The target is the bacterial sulfur carrier protein ThiS.

Target sequence: MIRVVINGEEQSLERPLTVAEYVASLPVNRRWVAVARNGEVVPRHRWHEILIEEGDVVEVVRMVGGGAPRDGTMVVESRGPDQPTGGERV

Starting minibinder sequence: GPEEILYFAFLNFQRFAKGGRRRLRLAAKLLFEIFEENPEEFLANEEDADLFEQFKSFLEKIIQFKNFNFEKFKQSREYKRLKRKLEEQ

Structure prediction before any mutation:
């Protein structure tokens, strides 16, 4: 078991995973995913060679295809969702 | 449609901005990468393509300027115009 922080939340992974393996576990289309590890973007061509290991801080942005949030495009979740306050404006 | 995708990317970006300049720049880089992988989604018509280019330009400014002050930028005409366009259909 390794402990990592993904989008601001602690998670346990059974073992170190490549970024590719981690993305494959997500219920999203990989073409709409970007990943950063420890503050640096992991380019898509390196997903198979970069490991997520104990203590890593990972940021994952994912957009699901197909328009409005309720008709195929999901609201992107970036960290422990408090509440979708997307209407908040300045 | 493409406007809604950009709008929700913009909202997600604002949440990252609360984490400081380092996370702001990281979010801009991540979103830019997704857009570079999917350019055809935004080229269906001139309005969508124009909005897409405006949003990419916005992200590039954040990526290029390490001391970018997002809270001050939120008061600018450029930000308010982009936000308004993204909130419209």
């Amino acid at each position: 078991m390794i402990r990592v922080v993904i989008n601001g939340e602690e998670q346990s992974l059974e073992r170190p995973l490549t970024v590719a393996e981690y993305v494959a576990s997500l219920p999203v289309n990989r073409r709409w995913v970007a990943v950063a590890r420890n503050g640096e973007v992991v380019p898509r061509h390196r997903w198979h060679e970069i490991l997520i290991e104990e203590g890593d801080v990972v940021e994952v942005v994912r957009m699901v295809g197909g328009g409005a949030p309720r008709d195929g495009t999901m609201v992107v979740e970036s960290r422990g969702p408090d509440q979708p306050t997307g209407g908040e404006r300045v | 449609g493409p406007e809604e995708i950009l709008y929700f990317a913009f909202l997600n970006f604002q949440r990252f901005a609360k984490g400081g300049r380092r996370r702001l720049r990281l979010a801009a880089k991540l979103l830019f990468e997704i857009f570079e992988e999917n350019p055809e989604e935004f080229l269906a018509n001139e309005e969508d393509a124009d909005l897409f280019e405006q949003f990419k330009s916005f992200l590039e400014k954040i990526i290029q300027f390490k001391n970018f002050n997002f809270e001050k930028f939120k008061q600018s005409r450029e930000y308010k115009r982009l936000k308004r366009k993204l909130e419209e259909q």

All structures and outcomes here come from computational prediction rather than measurement, and real binding may differ.

## Candidate 1

The variant carrying I5P, L11R, N12D and K61L is thought to be less able to bind the target than the starting design, which remains the reference. Binder residues Ile5 and Asn12 only graze the target in the reference, and Leu11 and Lys61 make no consistent contact. The variant cannot be placed reliably on ThiS. Proline may disturb helix 1, but the few contacts at stake do not explain the result.

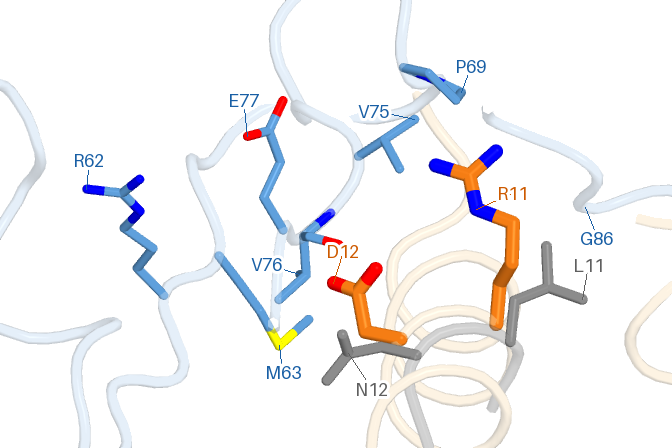
N12D and L11R are overlaid on the reference pose near target Arg62, Met63, Val76 and Glu77, with old side chains in gray, new ones in orange and target residues in blue. Here and below, any dashes link polar atoms that lie close in one sampled model; the description keeps to bonds found in a majority of the models.

## Candidate 2

The predicted effect of L30I with I34S is to reduce binding sharply. Both positions lie on binder helix 2. In the reference, Leu30 rests on target Ala34, Val35, Ala36, Val41 and Val61, while Ile34 covers Trp32, Val33, Ala34, Val61 and Met63. No dependable binding arrangement remains. A small polar serine and a differently branched isoleucine probably fit this largely nonpolar surface poorly, though their effects cannot be separated.

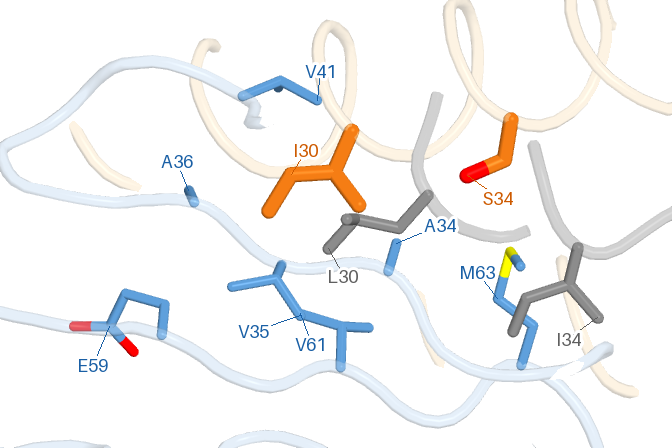
L30I and I34S are shown with target Ala34, Val35, Ala36, Val41, Val61 and Met63.

## Candidate 3

The binder bearing L26F, I34L, Q75E and E87L is expected to stick to the target far worse than the reference, and its placement is uncertain. Binder Gln75 and Glu87 have no regular contact with ThiS, so suspicion falls on helix 2. There, Leu26 lies against target Ala36, Gly39 and Glu59, and Ile34 occupies the patch around Trp32 and Met63. Both replacements are hydrophobic, which suggests that shape matters as well as nonpolar character.

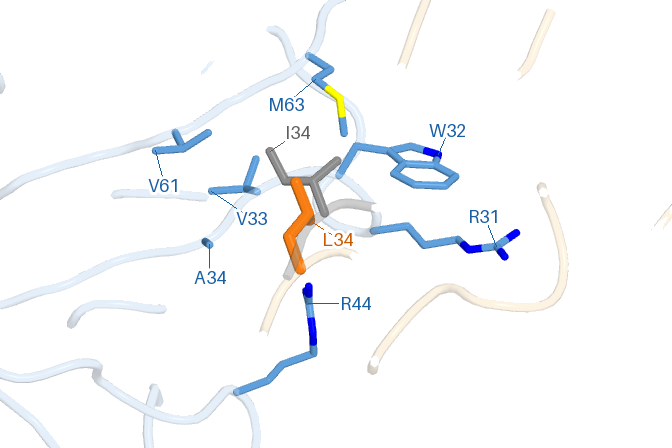
I34L is shown with target Trp32, Val33, Ala34, Val61 and Met63.

## Candidate 4

The L26W and E33S variant appears, in the prediction, to bind much less strongly than the reference. Again, no credible docking emerges. Tryptophan may be too bulky for the space that binder Leu26 fills beside target Ala36 and Gly39. The serine also replaces a glutamate that leans on target Ala34, so the loss cannot be assigned to either swap alone.

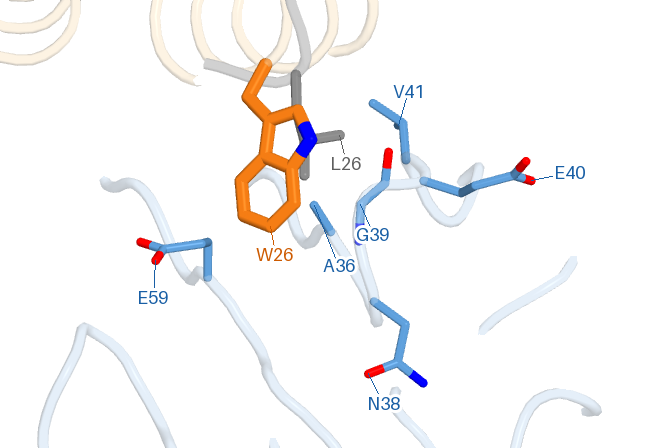
L26W is shown with target Ala36, Gly39, Val41 and Glu59.

## Candidate 5

Together, G1A, L11A, L26F and L30F are thought to leave the binder far less able to bind. Binder Gly1 and Leu11 offer little or no contact in the reference, whereas Leu26 and Leu30 sit on the target strand around Ala36. The variant has no well-defined position on ThiS. Rigid rings on successive turns of helix 2 could keep it from settling against that strand.

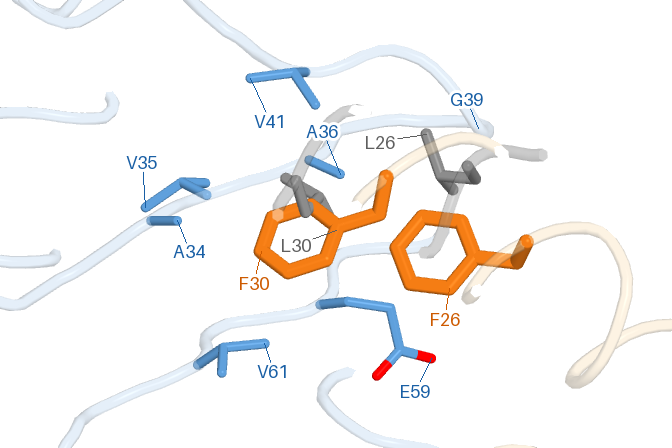
L30F and L26F are shown with target Ala34, Ala36, Gly39, Val41, Glu59 and Val61.

## Candidate 6

E4S combined with F8S is computed to improve binding, and this candidate becomes the reference. Binder Phe8 previously met target Val75. In the shifted pose, Ser8 lies against Met63 and Val64 and forms a hydrogen bond to the Val64 backbone. Ser4 only brushes Val64 and Gly65.

Elsewhere, binder Asn12 gains contact with target Val61, Phe16 with Glu59, and Leu31 with Met63, although Ile34 leaves Val61. The smaller side chains plausibly let helix 1 approach this stretch of the target more closely.

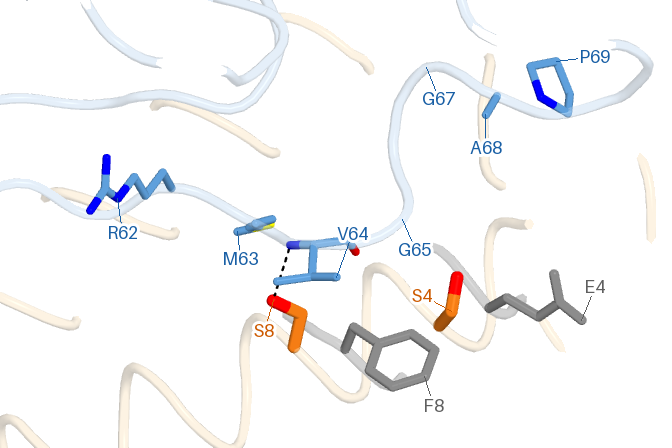
F8S and E4S are shown with target Met63, Val64, Gly65 and Gly67.

## Candidate 7

With S8Q, F16R, L26I and N38Q, the binder is predicted to hold the target about as well as the reference, so the swaps are not retained. Binder Gln8 keeps the hydrogen bond to the target Val64 backbone but loses the serine's close packing. Arg16 still meets Val61, and adds salt bridges with Glu59 and Glu77 and hydrogen bonds to Asn7 and the Val60 backbone.

Binder Ile26 exchanges target Ala36 for Gly39, and Gln38 gives up the asparagine's hydrogen bonds to Arg31. Gains and losses may cancel in the altered pose.

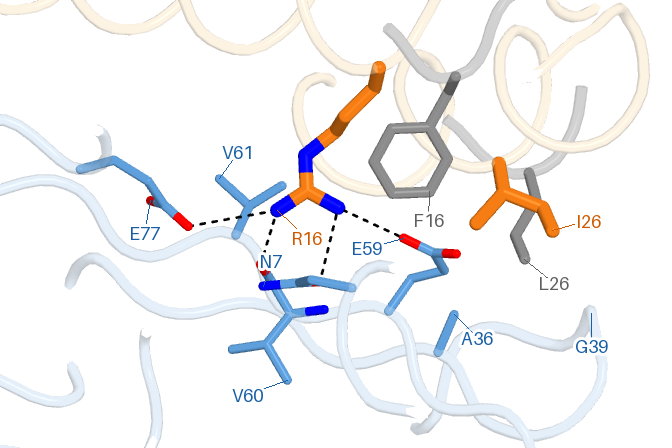
F16R and L26I are shown with target Asn7, Ala36, Gly39, Glu59, Val61 and Glu77.

## Candidate 8

The N12E variant seems to bind more strongly than the reference in the model, and the swap is carried forward. Like the asparagine, binder Glu12 rests on target Val61 and hydrogen-bonds to the Arg62 backbone. The pose shifts, but these unchanged contacts do not account for the gain. A longer, acidic side chain may suit the neighborhood of Arg62, and glutamate generally favors helices more than asparagine does.

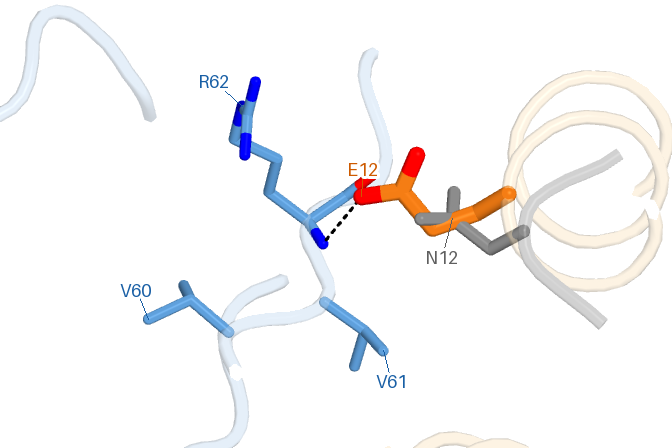
N12E is shown with target Val60, Val61 and Arg62.

## Candidate 9

The combination of S4D, F16N, I34V and F35L is thought to make the binder less able to bind, and it is set aside. As the pose moves, binder Asp4 loses the serine's contact with target Gly65. Asn16 scarcely reaches Val61, where phenylalanine covered both Val61 and Glu59. Val34 no longer meets Val33, while Leu35 stays on Met63. Shorter side chains at positions 16 and 34 probably leave the target less well covered.

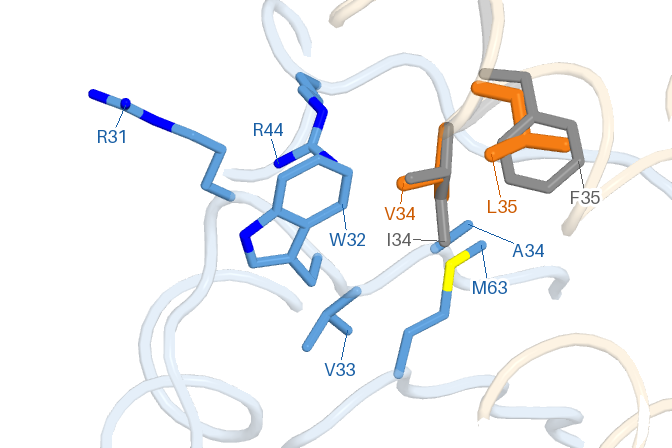
I34V and F35L are shown with target Trp32, Val33, Ala34 and Met63, with the reference binder overlaid on the new pose.

## Candidate 10

Relative to the reference, L31H with E41S is expected to reduce binding. Binder His31 retains the leucine's contacts with target Val61 and Met63, but brings a polar ring to a nonpolar site. Ser41, on helix 3, still touches Trp32 but lacks the glutamate's salt bridge with Arg31.

The pose also shifts. Binder Ser8 loses its packing against target Met63 and Val64, and Glu12 its bond to the Arg62 backbone. New contacts from binder Ile34 and Glu37 apparently do not compensate.

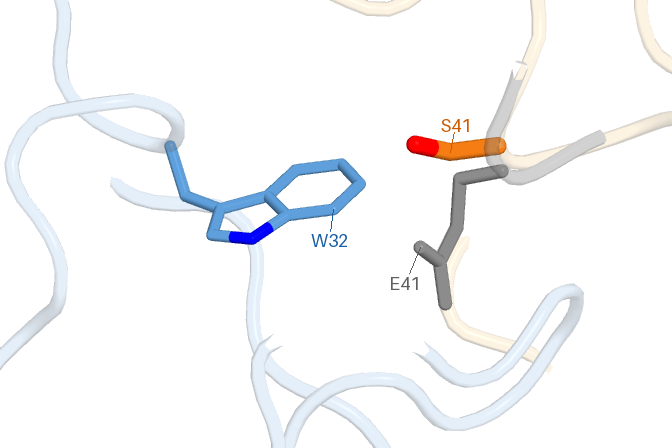
E41S is shown with target Trp32, with the reference binder overlaid on the new pose.

## Candidate 11

A binder carrying G1S, I5T, E12R and L26E is modelled as sticking far worse than the reference, with no trustworthy placement. Binder Ile5 now lies on target Trp32 and Met63 in the reference, and threonine offers them less nonpolar surface. Arg12 would bring positive charge near target Arg62, and Glu26 negative charge near Glu59. Either repulsion could contribute, but neither is tested alone.

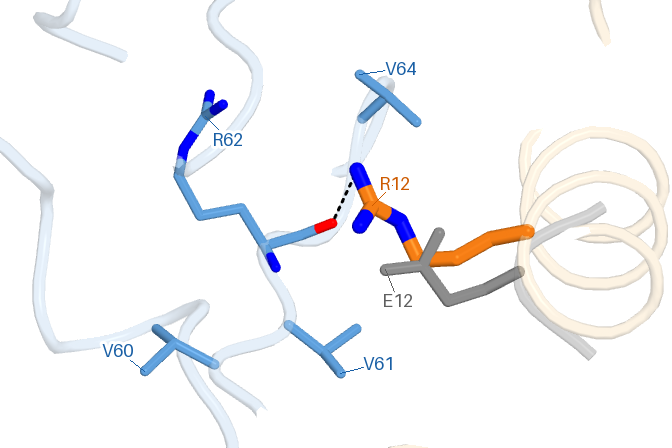
E12R is shown with target Val60, Val61, Arg62 and Val64.

## Candidate 12

The variant with I5Y, N38K, E46P and F58L is predicted to bind more strongly, and it becomes the reference. Binder Tyr5 keeps the isoleucine's contacts with target Trp32 and Met63, extends to Val64 and Gly65, and hydrogen-bonds to Trp32. Lys38 loses the asparagine's hydrogen bonds to Arg31. Positions 46 and 58, on helix 4, have no lasting target contact before or after.

In the adjusted pose, binder Ser4 bonds to the target Gly66 backbone, and Glu37 meets Arg31 and forms a salt bridge with Arg44. Glu12 loses its backbone hydrogen bond. The tyrosine, with a broad ring and a hydroxyl, is a plausible source of the gain, but it is not isolated.

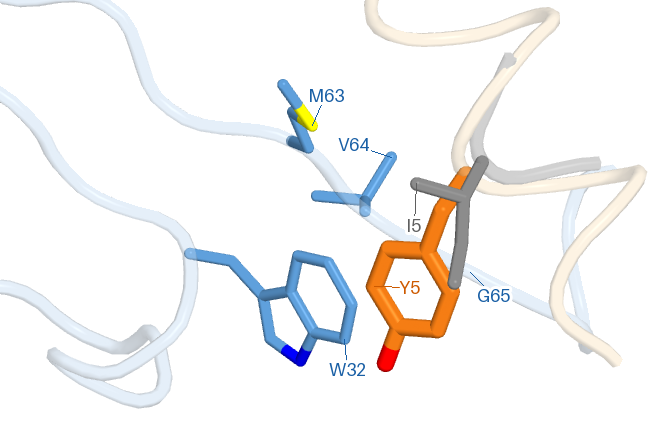
I5Y is shown with target Trp32, Met63, Val64 and Gly65.

## Candidate 13

S8Y, A9V, F35L and E37D are thought to leave the binder much less able to bind. Binder Tyr8 touches target Met63 and Gly67 but loses the hydrogen bond to the Val64 backbone. Val9 stays on Met63, Leu35 slips off it, and the shorter Asp37 no longer forms the salt bridge with Arg44.

The pose changes, and binder Ser4 and Tyr5 lose their hydrogen bonds too. Binder Lys38 gains contacts with target Arg31 and Trp32 but approaches the like-charged Arg44. Added bulk on helix 1 may displace it, consistent with the earlier gain when Phe8 and Glu4 became serines.

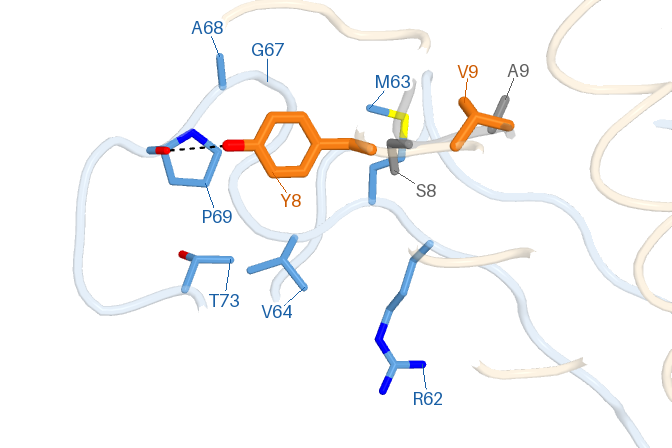
S8Y and A9V are shown with target Met63, Val64 and Gly67.

## Candidate 14

E33Q does essentially nothing to predicted binding, and the reference is kept. Binder Glu33 hydrogen-bonds to the backbone of target Arg44, whereas Gln33 only skims Ala34, Val41 and Pro43. Binder Ser4 and Glu37 lose some contacts, while Lys38 gains others at target Arg31 and Trp32. Neither the charge nor the hydrogen bond at position 33 therefore appears essential.

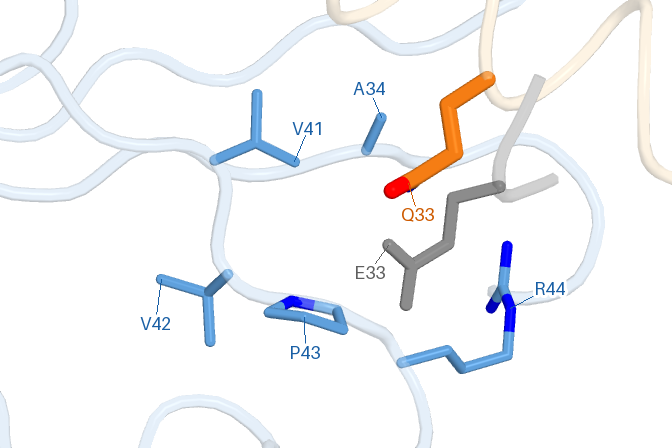
E33Q is shown with target Ala34, Val41, Pro43 and Arg44.

## Candidate 15

The binder bearing S4E, Y5K, E12T and F35I is expected to hold the target far worse than the reference. Binder Glu4 preserves the bond to the target Gly66 backbone, and Ile35 still meets Met63. Lys5 touches Trp32 and Gly65, but loses the tyrosine's hydrogen bond and its contacts with Met63 and Val64. Thr12 no longer rests on Val61. The weakened packing at positions 5 and 12 is the likeliest explanation.

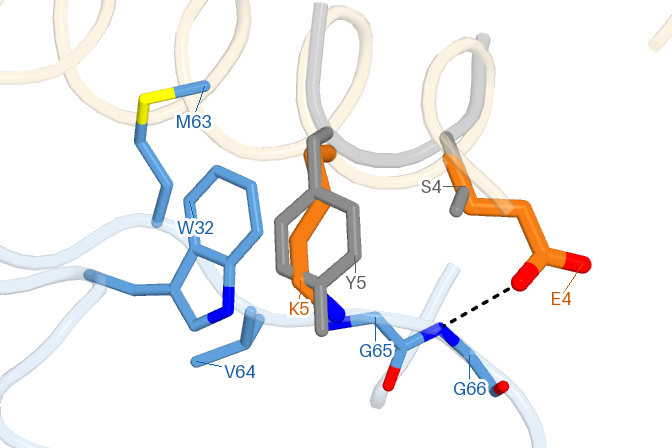
Y5K and S4E are shown with target Trp32, Met63, Val64, Gly65 and Gly66.

## Candidate 16

The R15L, R23L, L26N and E33F variant is computed to bind much less strongly than the reference, and its position on ThiS is unresolved. Binder Arg15 makes only glancing contact in the reference, but Arg23 forms a salt bridge with target Glu59 that leucine cannot reproduce. Asn26 puts a polar group where leucine covered Ala36, and Phe33 cannot make the glutamate's hydrogen bond. Since Gln33 is tolerated without that bond, its loss alone is an unlikely cause.

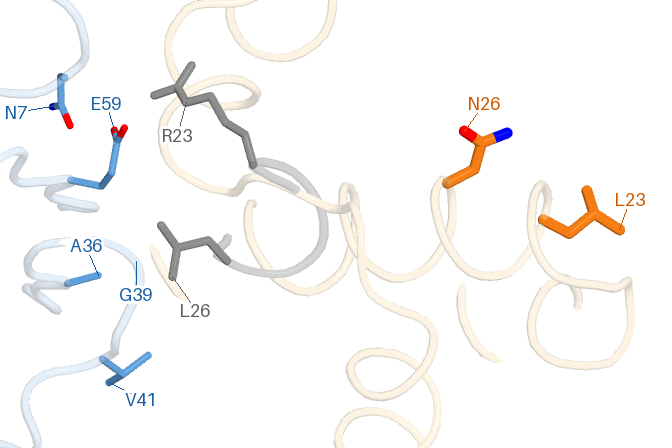
L26N and R23L are overlaid on the reference pose with target Ala36, Gly39, Val41 and Glu59.

## Candidate 17

P2L is thought to leave the binder just as able to bind, and it is not adopted. Binder Pro2, at the start of helix 1, has no consistent target contact, whereas Leu2 reaches Trp32. Binder Tyr5, Ile34, Glu41 and Phe42 already surround that tryptophan, so further coverage may add little.

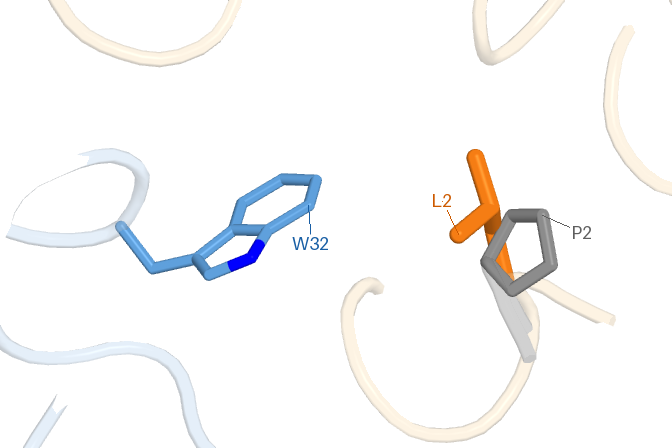
P2L is shown with target Trp32, with the reference binder overlaid on the new pose.

## Candidate 18

A9G with L26I makes essentially no difference to computed binding, and the reference stands. Binder Gly9 retains only a trace of the alanine's contact with target Met63. Ile26 keeps Glu59 but withdraws from Ala36 and Gly39. Binder Tyr5 loses its hydrogen bond and Glu37 its contact with target Arg31, while Lys38 gains Trp32. As in candidate 7, isoleucine seems acceptable at position 26, perhaps because it matches leucine in size and hydrophobicity.

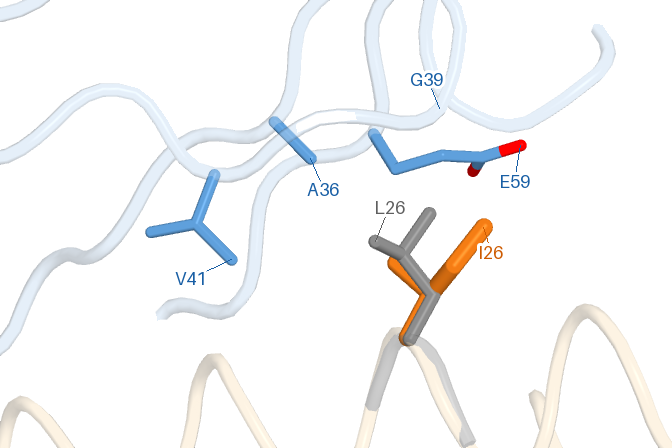
L26I is shown with target Ala36, Gly39, Val41 and Glu59.

## The resulting design

The best design is candidate 12, which carries E4S, I5Y, F8S, N12E, N38K, E46P and F58L. It is predicted to bind far better than the starting design, and its interface is modelled with confidence.

Final sequence: GPESYLYSAFLEFQRFAKGGRRRLRLAAKLLFEIFEEKPEEFLANPEDADLFEQFKSLLEKIIQFKNFNFEKFKQSREYKRLKRKLEEQ

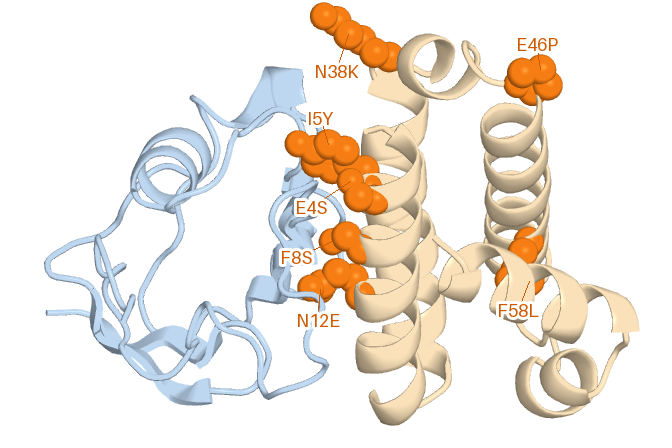
The final complex is shown with the target in pale blue, the binder in pale orange and the side chains that differ from the start as orange spheres.

## What the predictions favor

The predictions favor a closely fitted hydrophobic face on binder helix 2. Leu26, Leu30, Leu31, Ile34 and Phe35 cover the target surface formed by Trp32 to Ala36, Val41, Val61 and Met63. Position 26 accepts leucine or isoleucine, whereas every candidate with an aromatic or polar residue there fares far worse. Leu30 and Ile34 are best preserved, since even conservative replacements occur only in poorer candidates.

On helix 1, the favored pattern is serine at positions 4 and 8, near the target backbone from Val64 to Gly66, with tyrosine at position 5 spanning Trp32 and Met63. Position 12 prefers glutamate to asparagine beside target Val61, the only gain traced to a single swap. Position 16 appears to need a long side chain, such as phenylalanine or arginine, to reach Val61 and Glu59.

Around this core, binder Arg23, Glu37 and Glu41 pair with target Glu59, Arg44 and Arg31, respectively. Binder positions 2 and 33 tolerate some change. The features to avoid are aromatic bulk at positions 8, 26 and 30, small or polar residues in the hydrophobic core, and swaps that break the salt bridges or bring like charges together. Most of these cautions are inferred from swaps made in combination.